Target, a DUF2007 domain-containing protein from Domibacillus: MSFESIKMLLEFMQHHRSTEIIYTFKNNNHPVAIVSLKNIGIIQIIFSQLPHEISYYHDADEAASVIDKLIN

Starting antibody Fv: VH: EVQLVESGGNLVQPGGSLRLSCEVSGFTIDHHPLSWVRQAPGQGLEWLSIIVGEDLIFYAESVKDRFTISRPDSKNTLYLQMNSLRAEDTGTYFCARLGGPSALSMDVWGQGTTVTVSS VL: DIQMTQSPSSLSASVGDRVTITCQASQDIDDGLNWYQQKPGKAPKLLIYGASSLYTGVSSKFSGSGSGTHFTLTISSLQPEDIATYYCQQYFSAPFSFGGGTKVEIK

Computed backbone of the complex, before any changes:
């Protein structure tokens, strides 16, 4: 999954916030991050590796860069 | 040039199955959401489904559990598997790309493929 | 699900007339609305996105306005090439429903 595809998916989620999308990114069929939106379009990333850290991003570019490093 | 070309429309009996294909060219398929829209003869447009990436998928209630949208990574093709077909599924089926700012609008459409469900 | 109600369902106007088509959403959709044109026997074409933004290559005779629940598409001077059915579509929340369409003809 390319950086551009990750960014496109995050931007889609940001523009459809009322749908309350929860998406799981995977590496080799193993979950690595769970992504969801907070009410004002803030991207929440929950990392699947213990201790399940949580990070918040306003910018889809920045969030996509973090996810890209996890899956590529 | 960006193009989408639908195929696989046919005459089929009620209860039958059909798979539609949408071949894409001129863009990277996994960089855009893709959608199916249908139009019954003489009627308006009905949104059916969207796929974002490979596995973020939404359906209209009228086709949920009967239709399956898919986009295999190894191909430049969008599919619509249609099972348990009914007379009301008769119409022209369009595939469309979501593009423009924030990928919100169906900016490129195929020409359509016609499905007829009749005894 | 969000219902989109277009009016009128059809209209007939003279060449050069200003034409206004309306679309109403069953709930607040902010500016999450597209307008499409479909000529007979053809696929739809995008005209307006985000309620009021003109899509690239589309004539400036088309304009869109509105937010929330009430939206309009205006054709500033109707010409024979504008004979088509016009559809609104909401993109606020899945399912991304279309309005019923407005068929535009010339007297």
């Amino acid at each position: 999954m390319s950086f551009e595809s990750i960014k496109m998916l995050l931007e889609f989620m940001q523009h459809h916030r009322s749908t309350e999308i929860i998406y799981t990114f995977k590496n080799n069929n193993h979950p690595v991050a769970i992504v969801s939106l907070k009410n004002i379009g803030i991207i929440q990333i929950i990392f699947s590796q213990l201790p399940h850290e949580i990070s918040y991003y306003h910018d889809a570019d920045e969030a996509a860069s973090v996810i890209d490093k996890l899956i590529n | 040039e960006v193009q989408l070309v639908e195929s696989g429309g046919n005459l089929v009996q009620p209860g039958g199955s059909l798979r539609l294909s949408c071949e894409v060219s001129g863009f990277t398929i996994d960089h855009h959401p893709l959608s199916w829209v249908r139009q019954a003869p003489g009627q308006g447009l009905e949104w059916l489904s969207i796929i974002v990436g490979e596995d973020l998928i939404f359906y209209a209630e009228s086709v949920k559990d009967r239709f399956t949208i898919s986009r295999p990574d190894s191909k430049n093709t969008l599919y619509l598997q249609m099972n348990s077909l009914r007379a009301e599924d008769t119409g022209t089926y369009f595939c469309a790309r979501l593009g423009g700012p924030s990928a919100l609008s169906m900016d490129v459409w195929g020409q359509g493929t016609t499905v007829t469900v009749s005894s | 699900d969000i219902q989109m109600t277009q009016s009128p369902s059809s209209l007939s106007a003279s060449v050069g007339d200003r034409v206004t088509i309306t679309c109403q959403a069953s709930q607040d959709i902010d500016d999450g609305l597209n307008w499409y044109q479909q000529k007979p026997g053809k696929a739809p074409k995008l005209l307006i996105y985000g309620a009021s933004s003109l899509y690239t290559g589309v004539s400036s005779k088309f304009s869109g306005s509105g937010s929330g629940t009430h939206f309009t598409l205006t054709i500033s001077s109707l010409q024979p090439e504008d004979i088509a059915t016009y559809y609104c579509q909401q993109y606020f929340s899945a399912p991304f429903s279309f309005g019923g369409g407005t068929k535009v003809e010339i007297k």

The site covers the target's N-terminus, a helix from Glu4 to His15, the following loop from His16 to Ile21, and Tyr23 on a strand. VH meets the helix, Ile21 and Tyr23, while VL CDR-L3 lies against the loop. Residues are numbered sequentially along each chain, and antibody residues are marked VH or VL. All structures and outcomes here come from computational prediction and assessment of the interface, not from measurement.

## Design 1: VH 50 and 58, VL 93

VH p.Ile50Val and p.Phe58Ser accompany VL p.Ser93Ala. Both VH residues pack against target Phe12, the phenylalanine also covers Ile21, and the serine grazes Ser18 and Thr19. The set is predicted to fall far short of the starting lead. No reliable bound structure emerges, so the cause is uncertain, though shrinking both VH side chains plausibly strips hydrophobic cover from Phe12.

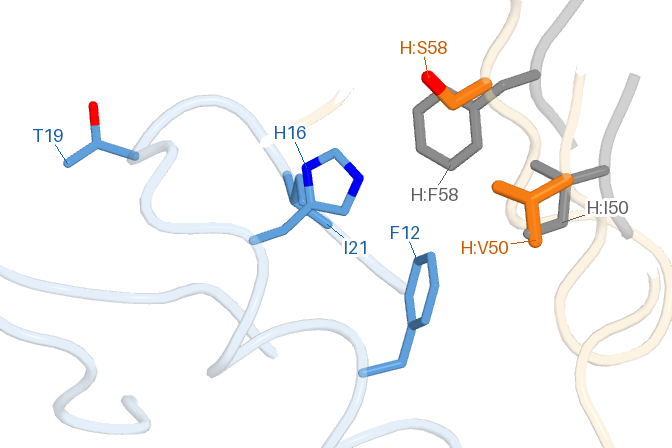
VH p.Phe58Ser and p.Ile50Val near target Phe12 and Ile21, with old side chains gray, new ones orange and target residues blue. Only one of the repeated predictions is pictured each time, with dashes for its possible hydrogen bonds; a bond that most other predictions lack is treated as absent in the text.

## Design 2: VH 55 and 58

VH p.Asp55Ser replaces a residue that packs against and hydrogen-bonds to target Tyr23, and VH p.Phe58Trp enlarges the ring on Phe12 and Ile21. Here the mutations lower predicted binding. Tryptophan keeps those partners, but serine hardly reaches Tyr23, making the missing hydrogen bond the likelier cause.

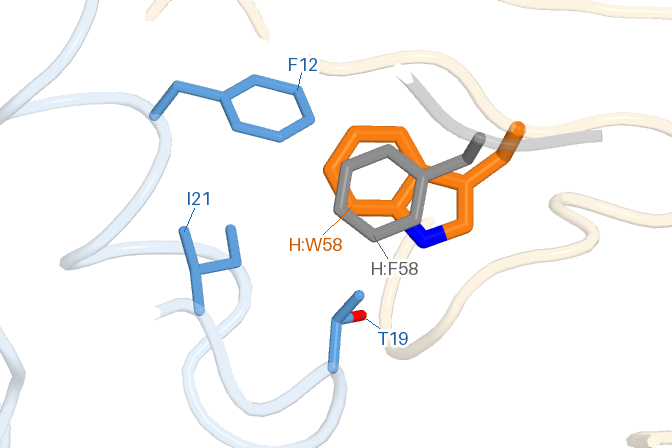
VH p.Phe58Trp beside target Phe12, Thr19 and Ile21.

## Design 3: VL 96

VL p.Phe96Leu changes the ring lying against target Phe12 and His16. Versus the current lead, it is predicted to bind worse. Leucine only brushes His16, and VL Phe92 loses its backbone hydrogen bond to Ser18. New links from VL Asp30 to Arg17 and VL Ala94 to Thr19 do not compensate, suggesting that the broad aromatic face matters.

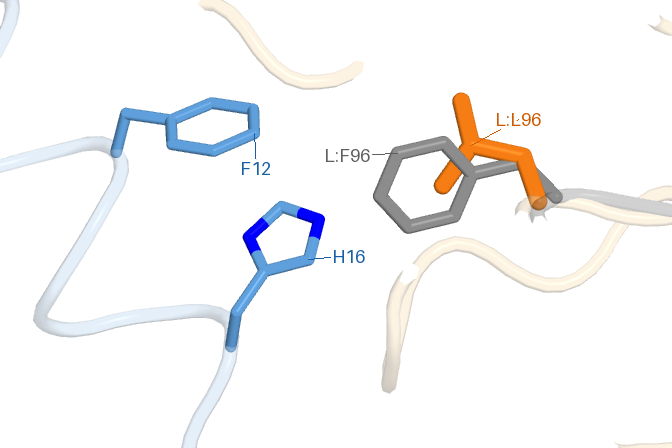
VL p.Phe96Leu beside target Phe12 and His16.

## Design 4: VH 33, 50 and 55

VH p.Pro33Val, p.Ile50Leu and p.Asp55Asn alter the residues touching target Met8, Phe12 and Tyr23, respectively. This form is expected to grip less tightly. Leucine still packs on Phe12, but valine makes little contact with Met8, and asparagine, although close to aspartate in shape, drops the Tyr23 hydrogen bond. Either loss could be responsible.

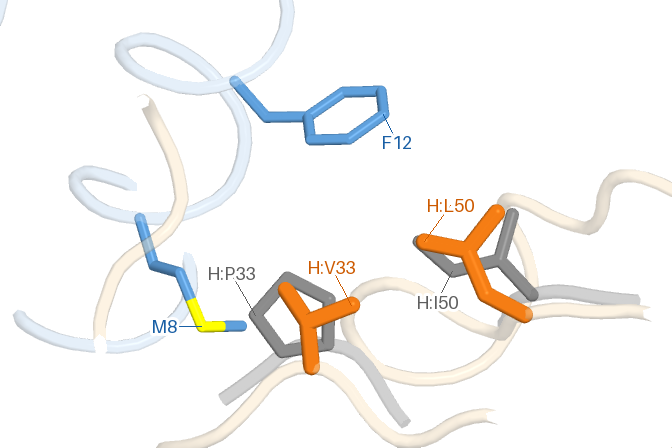
VH p.Pro33Val and p.Ile50Leu with target Met8 and Phe12.

## Design 5: VL 95

VL p.Pro95Tyr replaces a CDR-L3 proline with no stable target contact. It outperforms the current lead in the prediction and takes its place. The tyrosine only grazes target Thr19, but VL Phe92 gains a main-chain hydrogen bond with Arg17, VL Asp30 forms a salt bridge to Arg17, and VH Leu56 reaches Leu9. Removing proline's backbone constraint may let the loop settle better against the target.

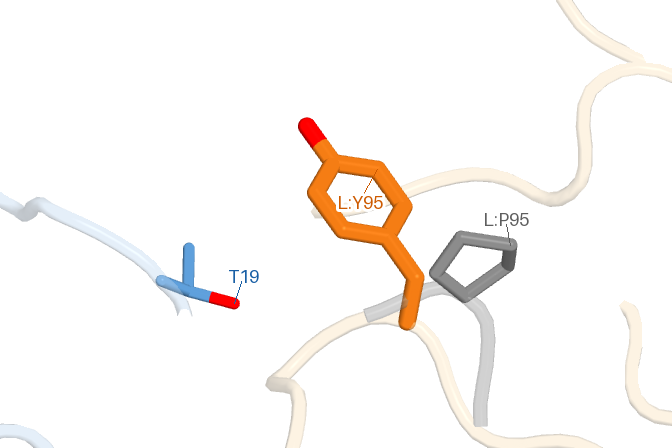
VL p.Pro95Tyr beside target Thr19.

## Design 6: VH 30, VL 94

VH p.Asp30Thr changes a hydrogen-bond partner of target Ser5. VL p.Ala94Asp changes a residue that packs on Phe12 and Thr19 and has a backbone bond to Thr19. Here predicted binding drops sharply. Threonine keeps only the backbone bond to Ser5. The new aspartate and VL Ser93 form backbone bonds to His16, while the alanine's contacts and the bond from VL Phe92 to Ser18 disappear. A charge beside hydrophobic Phe12 probably displaces the loop, though neither mutation is tested alone.

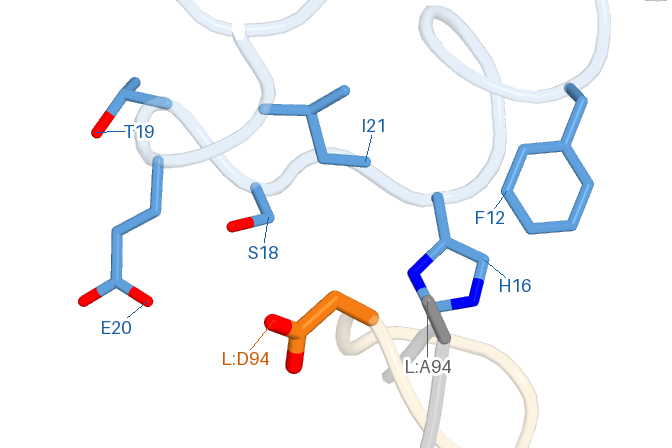
VL p.Ala94Asp among target Phe12, His16, Ser18 and Thr19.

## Design 7: VH 55

VH p.Asp55Phe puts a ring in place of the carboxylate bonded to target Tyr23. Against the current lead, modelled binding is worse. Phenylalanine scarcely meets Tyr23, and VL Phe92 loses its main-chain pairing with Arg17 and Ser18. The position appears to need a well-placed hydrogen-bond acceptor more than hydrophobic bulk.

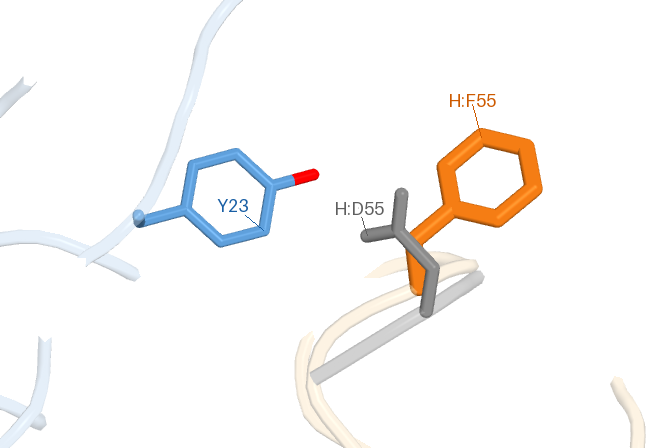
VH p.Asp55Phe beside target Tyr23.

## Design 8: VH 104 and 105, VL 92

VH p.Leu104Thr and p.Ser105Glu join VL p.Phe92Tyr. The leucine packs on target His15, the serine has no lasting contact, and the phenylalanine packs and pairs its backbone with Arg17 and Ser18. This form is predicted to grip more tightly and becomes the current lead. Threonine stays on His15, glutamate makes no steady contact, and tyrosine keeps the backbone bonds and Ser18 packing. These contacts do not explain the gain.

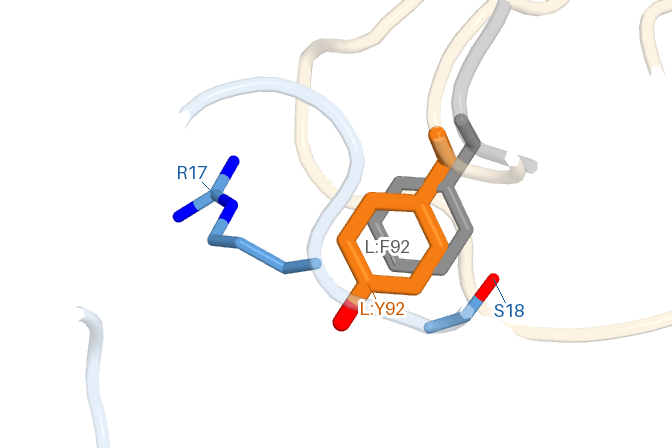
VL p.Phe92Tyr with target Arg17 and Ser18.

## Design 9: VH 31 and 98

VH p.His31Lys changes a residue resting on target Glu4, and VH p.Leu98Ile one that skims Phe12 and His16. The pair roughly matches the current lead in the prediction and is not retained. Lysine packs on Glu4 without forming a salt bridge, and isoleucine loses the faint contacts. Placing an opposite charge nearby is apparently not enough.

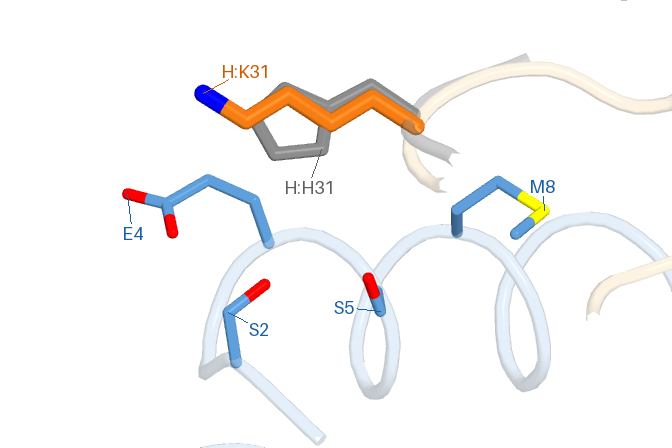
VH p.His31Lys near target Ser2, Glu4 and Ser5.

## Design 10: VH 58 and 102

VH p.Phe58Tyr adds a hydroxyl to the ring on target Phe12, Thr19 and Ile21, while VH p.Ser102Arg lengthens a residue grazing His15. Here computed binding falls. Both keep their partners, and VH His31 and Leu56 gain contacts with Ser2 and Phe12, but VL Tyr95 loses its packing on Thr19. Burying the hydroxyl or accommodating arginine may be costly, though the contacts cannot settle this.

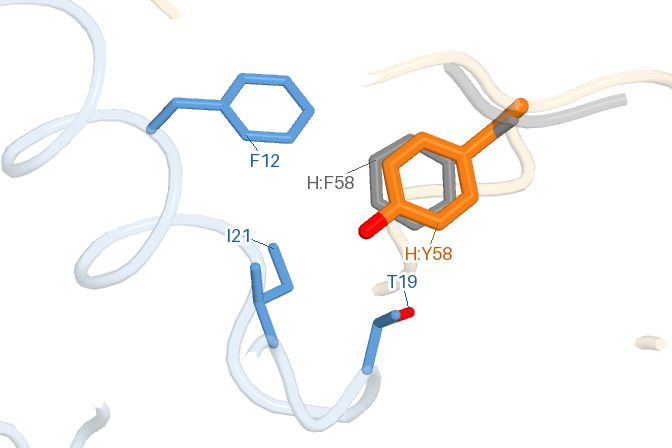
VH p.Phe58Tyr with target Phe12, Thr19 and Ile21.

## Design 11: VL 92

VL p.Tyr92Phe restores the original residue where the backbone pairs with target Arg17 and Ser18. It is predicted to bind about as well as the current lead, which stays. The contacts are unchanged, so the hydroxyl looks dispensable, and the gain in design 8 probably comes from one or both VH mutations.

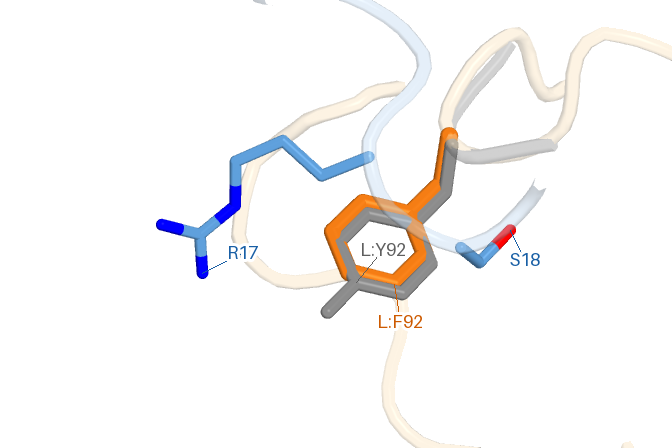
VL p.Tyr92Phe with target Arg17 and Ser18.

## Design 12: VH 53 and 102

VH p.Gly53Leu adds a side chain where glycine just meets target Met8, and VH p.Ser102Gly removes one that brushes His15. This form has a tighter predicted grip and becomes the current lead. Leucine packs against Met1, Leu9 and Tyr23, while glycine lightly touches Glu11, Phe12, His15 and His16. VH Ala103 gains a backbone bond to His16, and VH His31 bonds to Ser2, although VH Val52 and Leu56 leave Leu9 and VH Asp30 keeps only its backbone bond to Ser5. Filling a hydrophobic patch and letting CDR-H3 sit closer may both contribute.

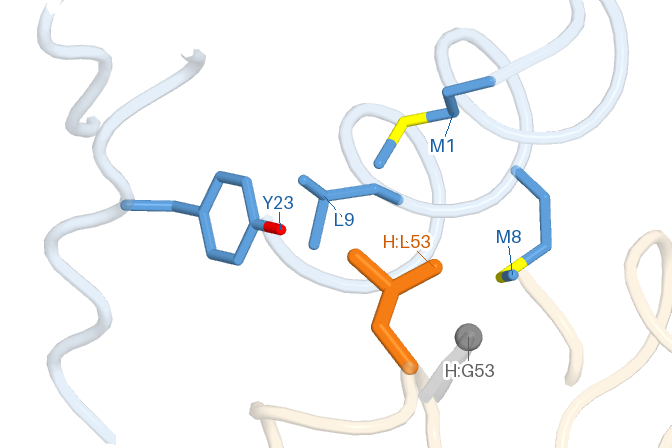
VH p.Gly53Leu among target Met1, Met8, Leu9 and Tyr23.

## Design 13: VH 55

VH p.Asp55Glu lengthens the acidic side chain bonded to target Tyr23 by one methylene. It underperforms the current lead in the model. Glutamate holds no stable target contact, and new packing of VH Leu53 on Met8 does not make up for it. Charge alone seems insufficient without aspartate's geometry.

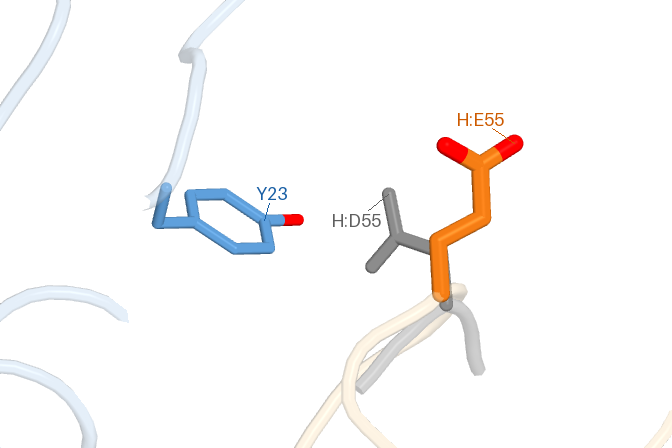
VH p.Asp55Glu beside target Tyr23.

## Design 14: VH 103

VH p.Ala103Met extends a residue whose backbone bonds to target His16. Here predicted binding holds about steady, and the current lead stays. Methionine keeps the bond and reaches Met8, and VL Asp30 forms a salt bridge with Arg17. The added contacts bring no clear benefit, perhaps because ordering a flexible side chain has a cost.

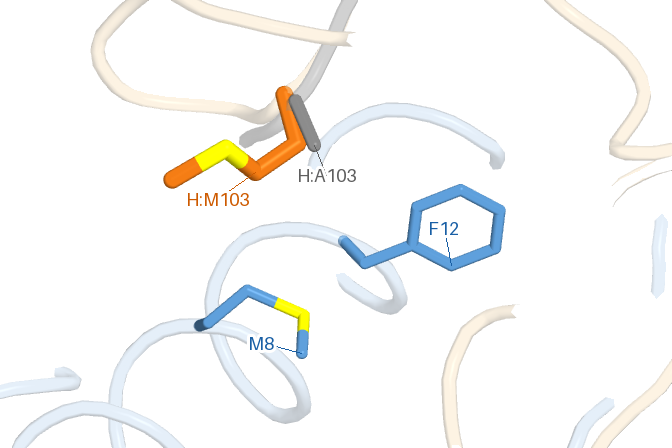
VH p.Ala103Met near target Met8 and Phe12.

## Design 15: VH 55 and 102, VL 96

VH p.Asp55Phe and p.Gly102Ile come with VL p.Phe96Asn. The aspartate bonds to target Tyr23, the glycine skims the helix and His16, and the phenylalanine packs on His16. Versus the current lead, the design is expected to bind far worse. The new phenylalanine loses Tyr23, and asparagine only grazes His16. Isoleucine packs on His15, but VH Ala103 loses its bond to His16. Several anchors weaken together, which probably explains the size of the drop.

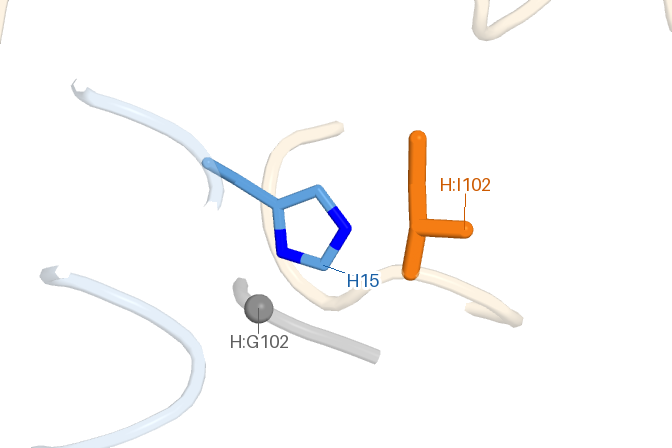
VH p.Gly102Ile beside target His15, with the old binder laid onto the new pose.

## Design 16: VH 58 and 102, VL 95

VH p.Phe58Val and p.Gly102Lys accompany VL p.Tyr95Leu. Both rings pack on target Thr19, the phenylalanine also covers Ile21, and the glycine lies lightly along the helix. This form's modelled grip is much weaker. Valine loses contact, leucine barely reaches Thr19, and lysine only brushes His15. Backbone bonds from VH Ala103 to His16 and VL Ser93 to Ser18 also vanish. Reduced aromatic packing and a crowded CDR-H3 are both plausible causes.

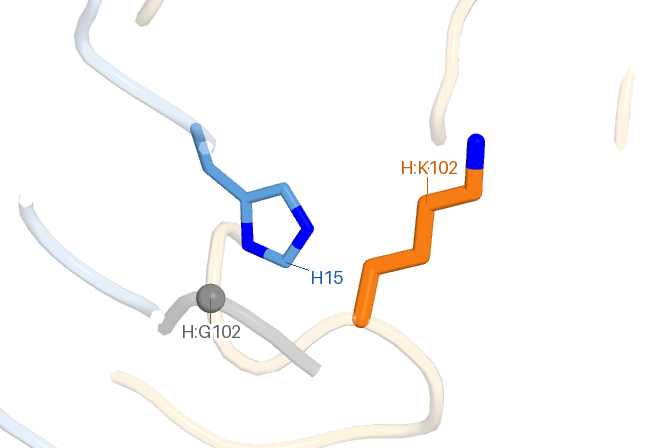
VH p.Gly102Lys beside target His15, with the old binder laid onto the new pose.

## Design 17: VH 31 and 103, VL 92

VH p.His31Asp and p.Ala103Val join VL p.Tyr92Phe. The histidine touches target Ser2 and Glu4, the alanine's backbone bonds to His16, and the tyrosine pairs with Arg17 and Ser18. The set is predicted to roughly match the current lead and is not retained. Aspartate bonds to Ser2 and Ser5 but sits near the like-charged Glu4. Valine adds packing on Met8, Glu11 and Phe12, and the backbone bonds at VH 103 and VL 92 persist. Gains and repulsion may cancel, or these side chains may matter little.

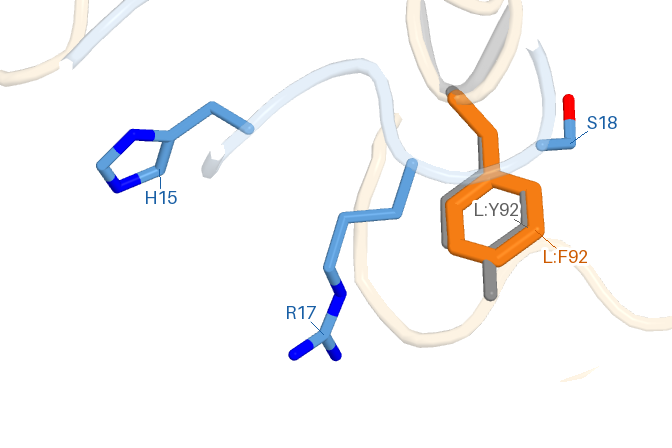
VL p.Tyr92Phe with target His15, Arg17 and Ser18.

## The resulting lead

Design 12 is the best overall, with a confidently modelled interface and far better predicted binding than the start. It carries VH p.Gly53Leu, p.Ser102Gly, p.Leu104Thr and p.Ser105Glu, with VL p.Phe92Tyr and p.Pro95Tyr.

Its sequence: VH: EVQLVESGGNLVQPGGSLRLSCEVSGFTIDHHPLSWVRQAPGQGLEWLSIIVLEDLIFYAESVKDRFTISRPDSKNTLYLQMNSLRAEDTGTYFCARLGGPGATEMDVWGQGTTVTVSS VL: DIQMTQSPSSLSASVGDRVTITCQASQDIDDGLNWYQQKPGKAPKLLIYGASSLYTGVSSKFSGSGSGTHFTLTISSLQPEDIATYYCQQYYSAYFSFGGGTKVEIK

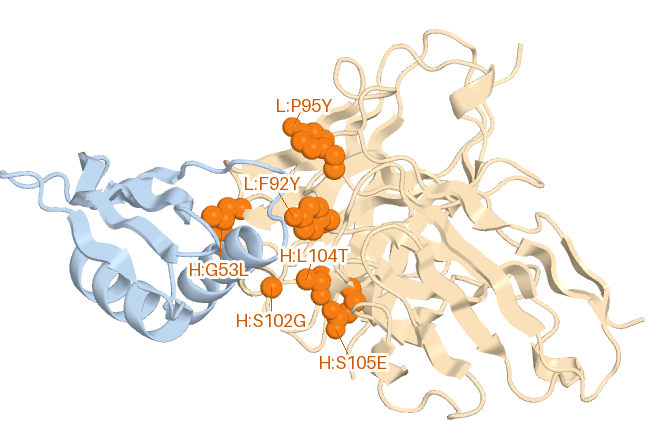
The whole final complex, with the target pale blue, the binder pale orange and side chains that differ from the start as orange spheres.

## What the target wants

The predictions favor hydrophobic cover over target Met1, Met8, Leu9, Phe12 and Ile21, supplied by VH Pro33, Ile50, Val52, Leu53, Leu56 and Phe58, with VL Ala94. Target Tyr23 is best met by VH Asp55, as serine, asparagine, phenylalanine and glutamate all lose the hydrogen bond.

Along target His16 to Thr19, the models favor backbone hydrogen bonds from VH 103 and VL 92 to 94, supported by phenylalanine at VL 96 and tyrosine in place of proline at VL 95. Glycine at VH 102 and the VH Thr104 and Glu105 pair are worth keeping, although their individual effects are unresolved. VH 31 and 103 appear tolerant, and VL 92 accepts phenylalanine or tyrosine.

The predictions disfavor replacing VH Asp55 or shrinking VL Phe96. On less direct evidence from combined mutations, they also argue against replacing VH Phe58, adding bulk at VH 102 and placing an acidic residue at VL 94.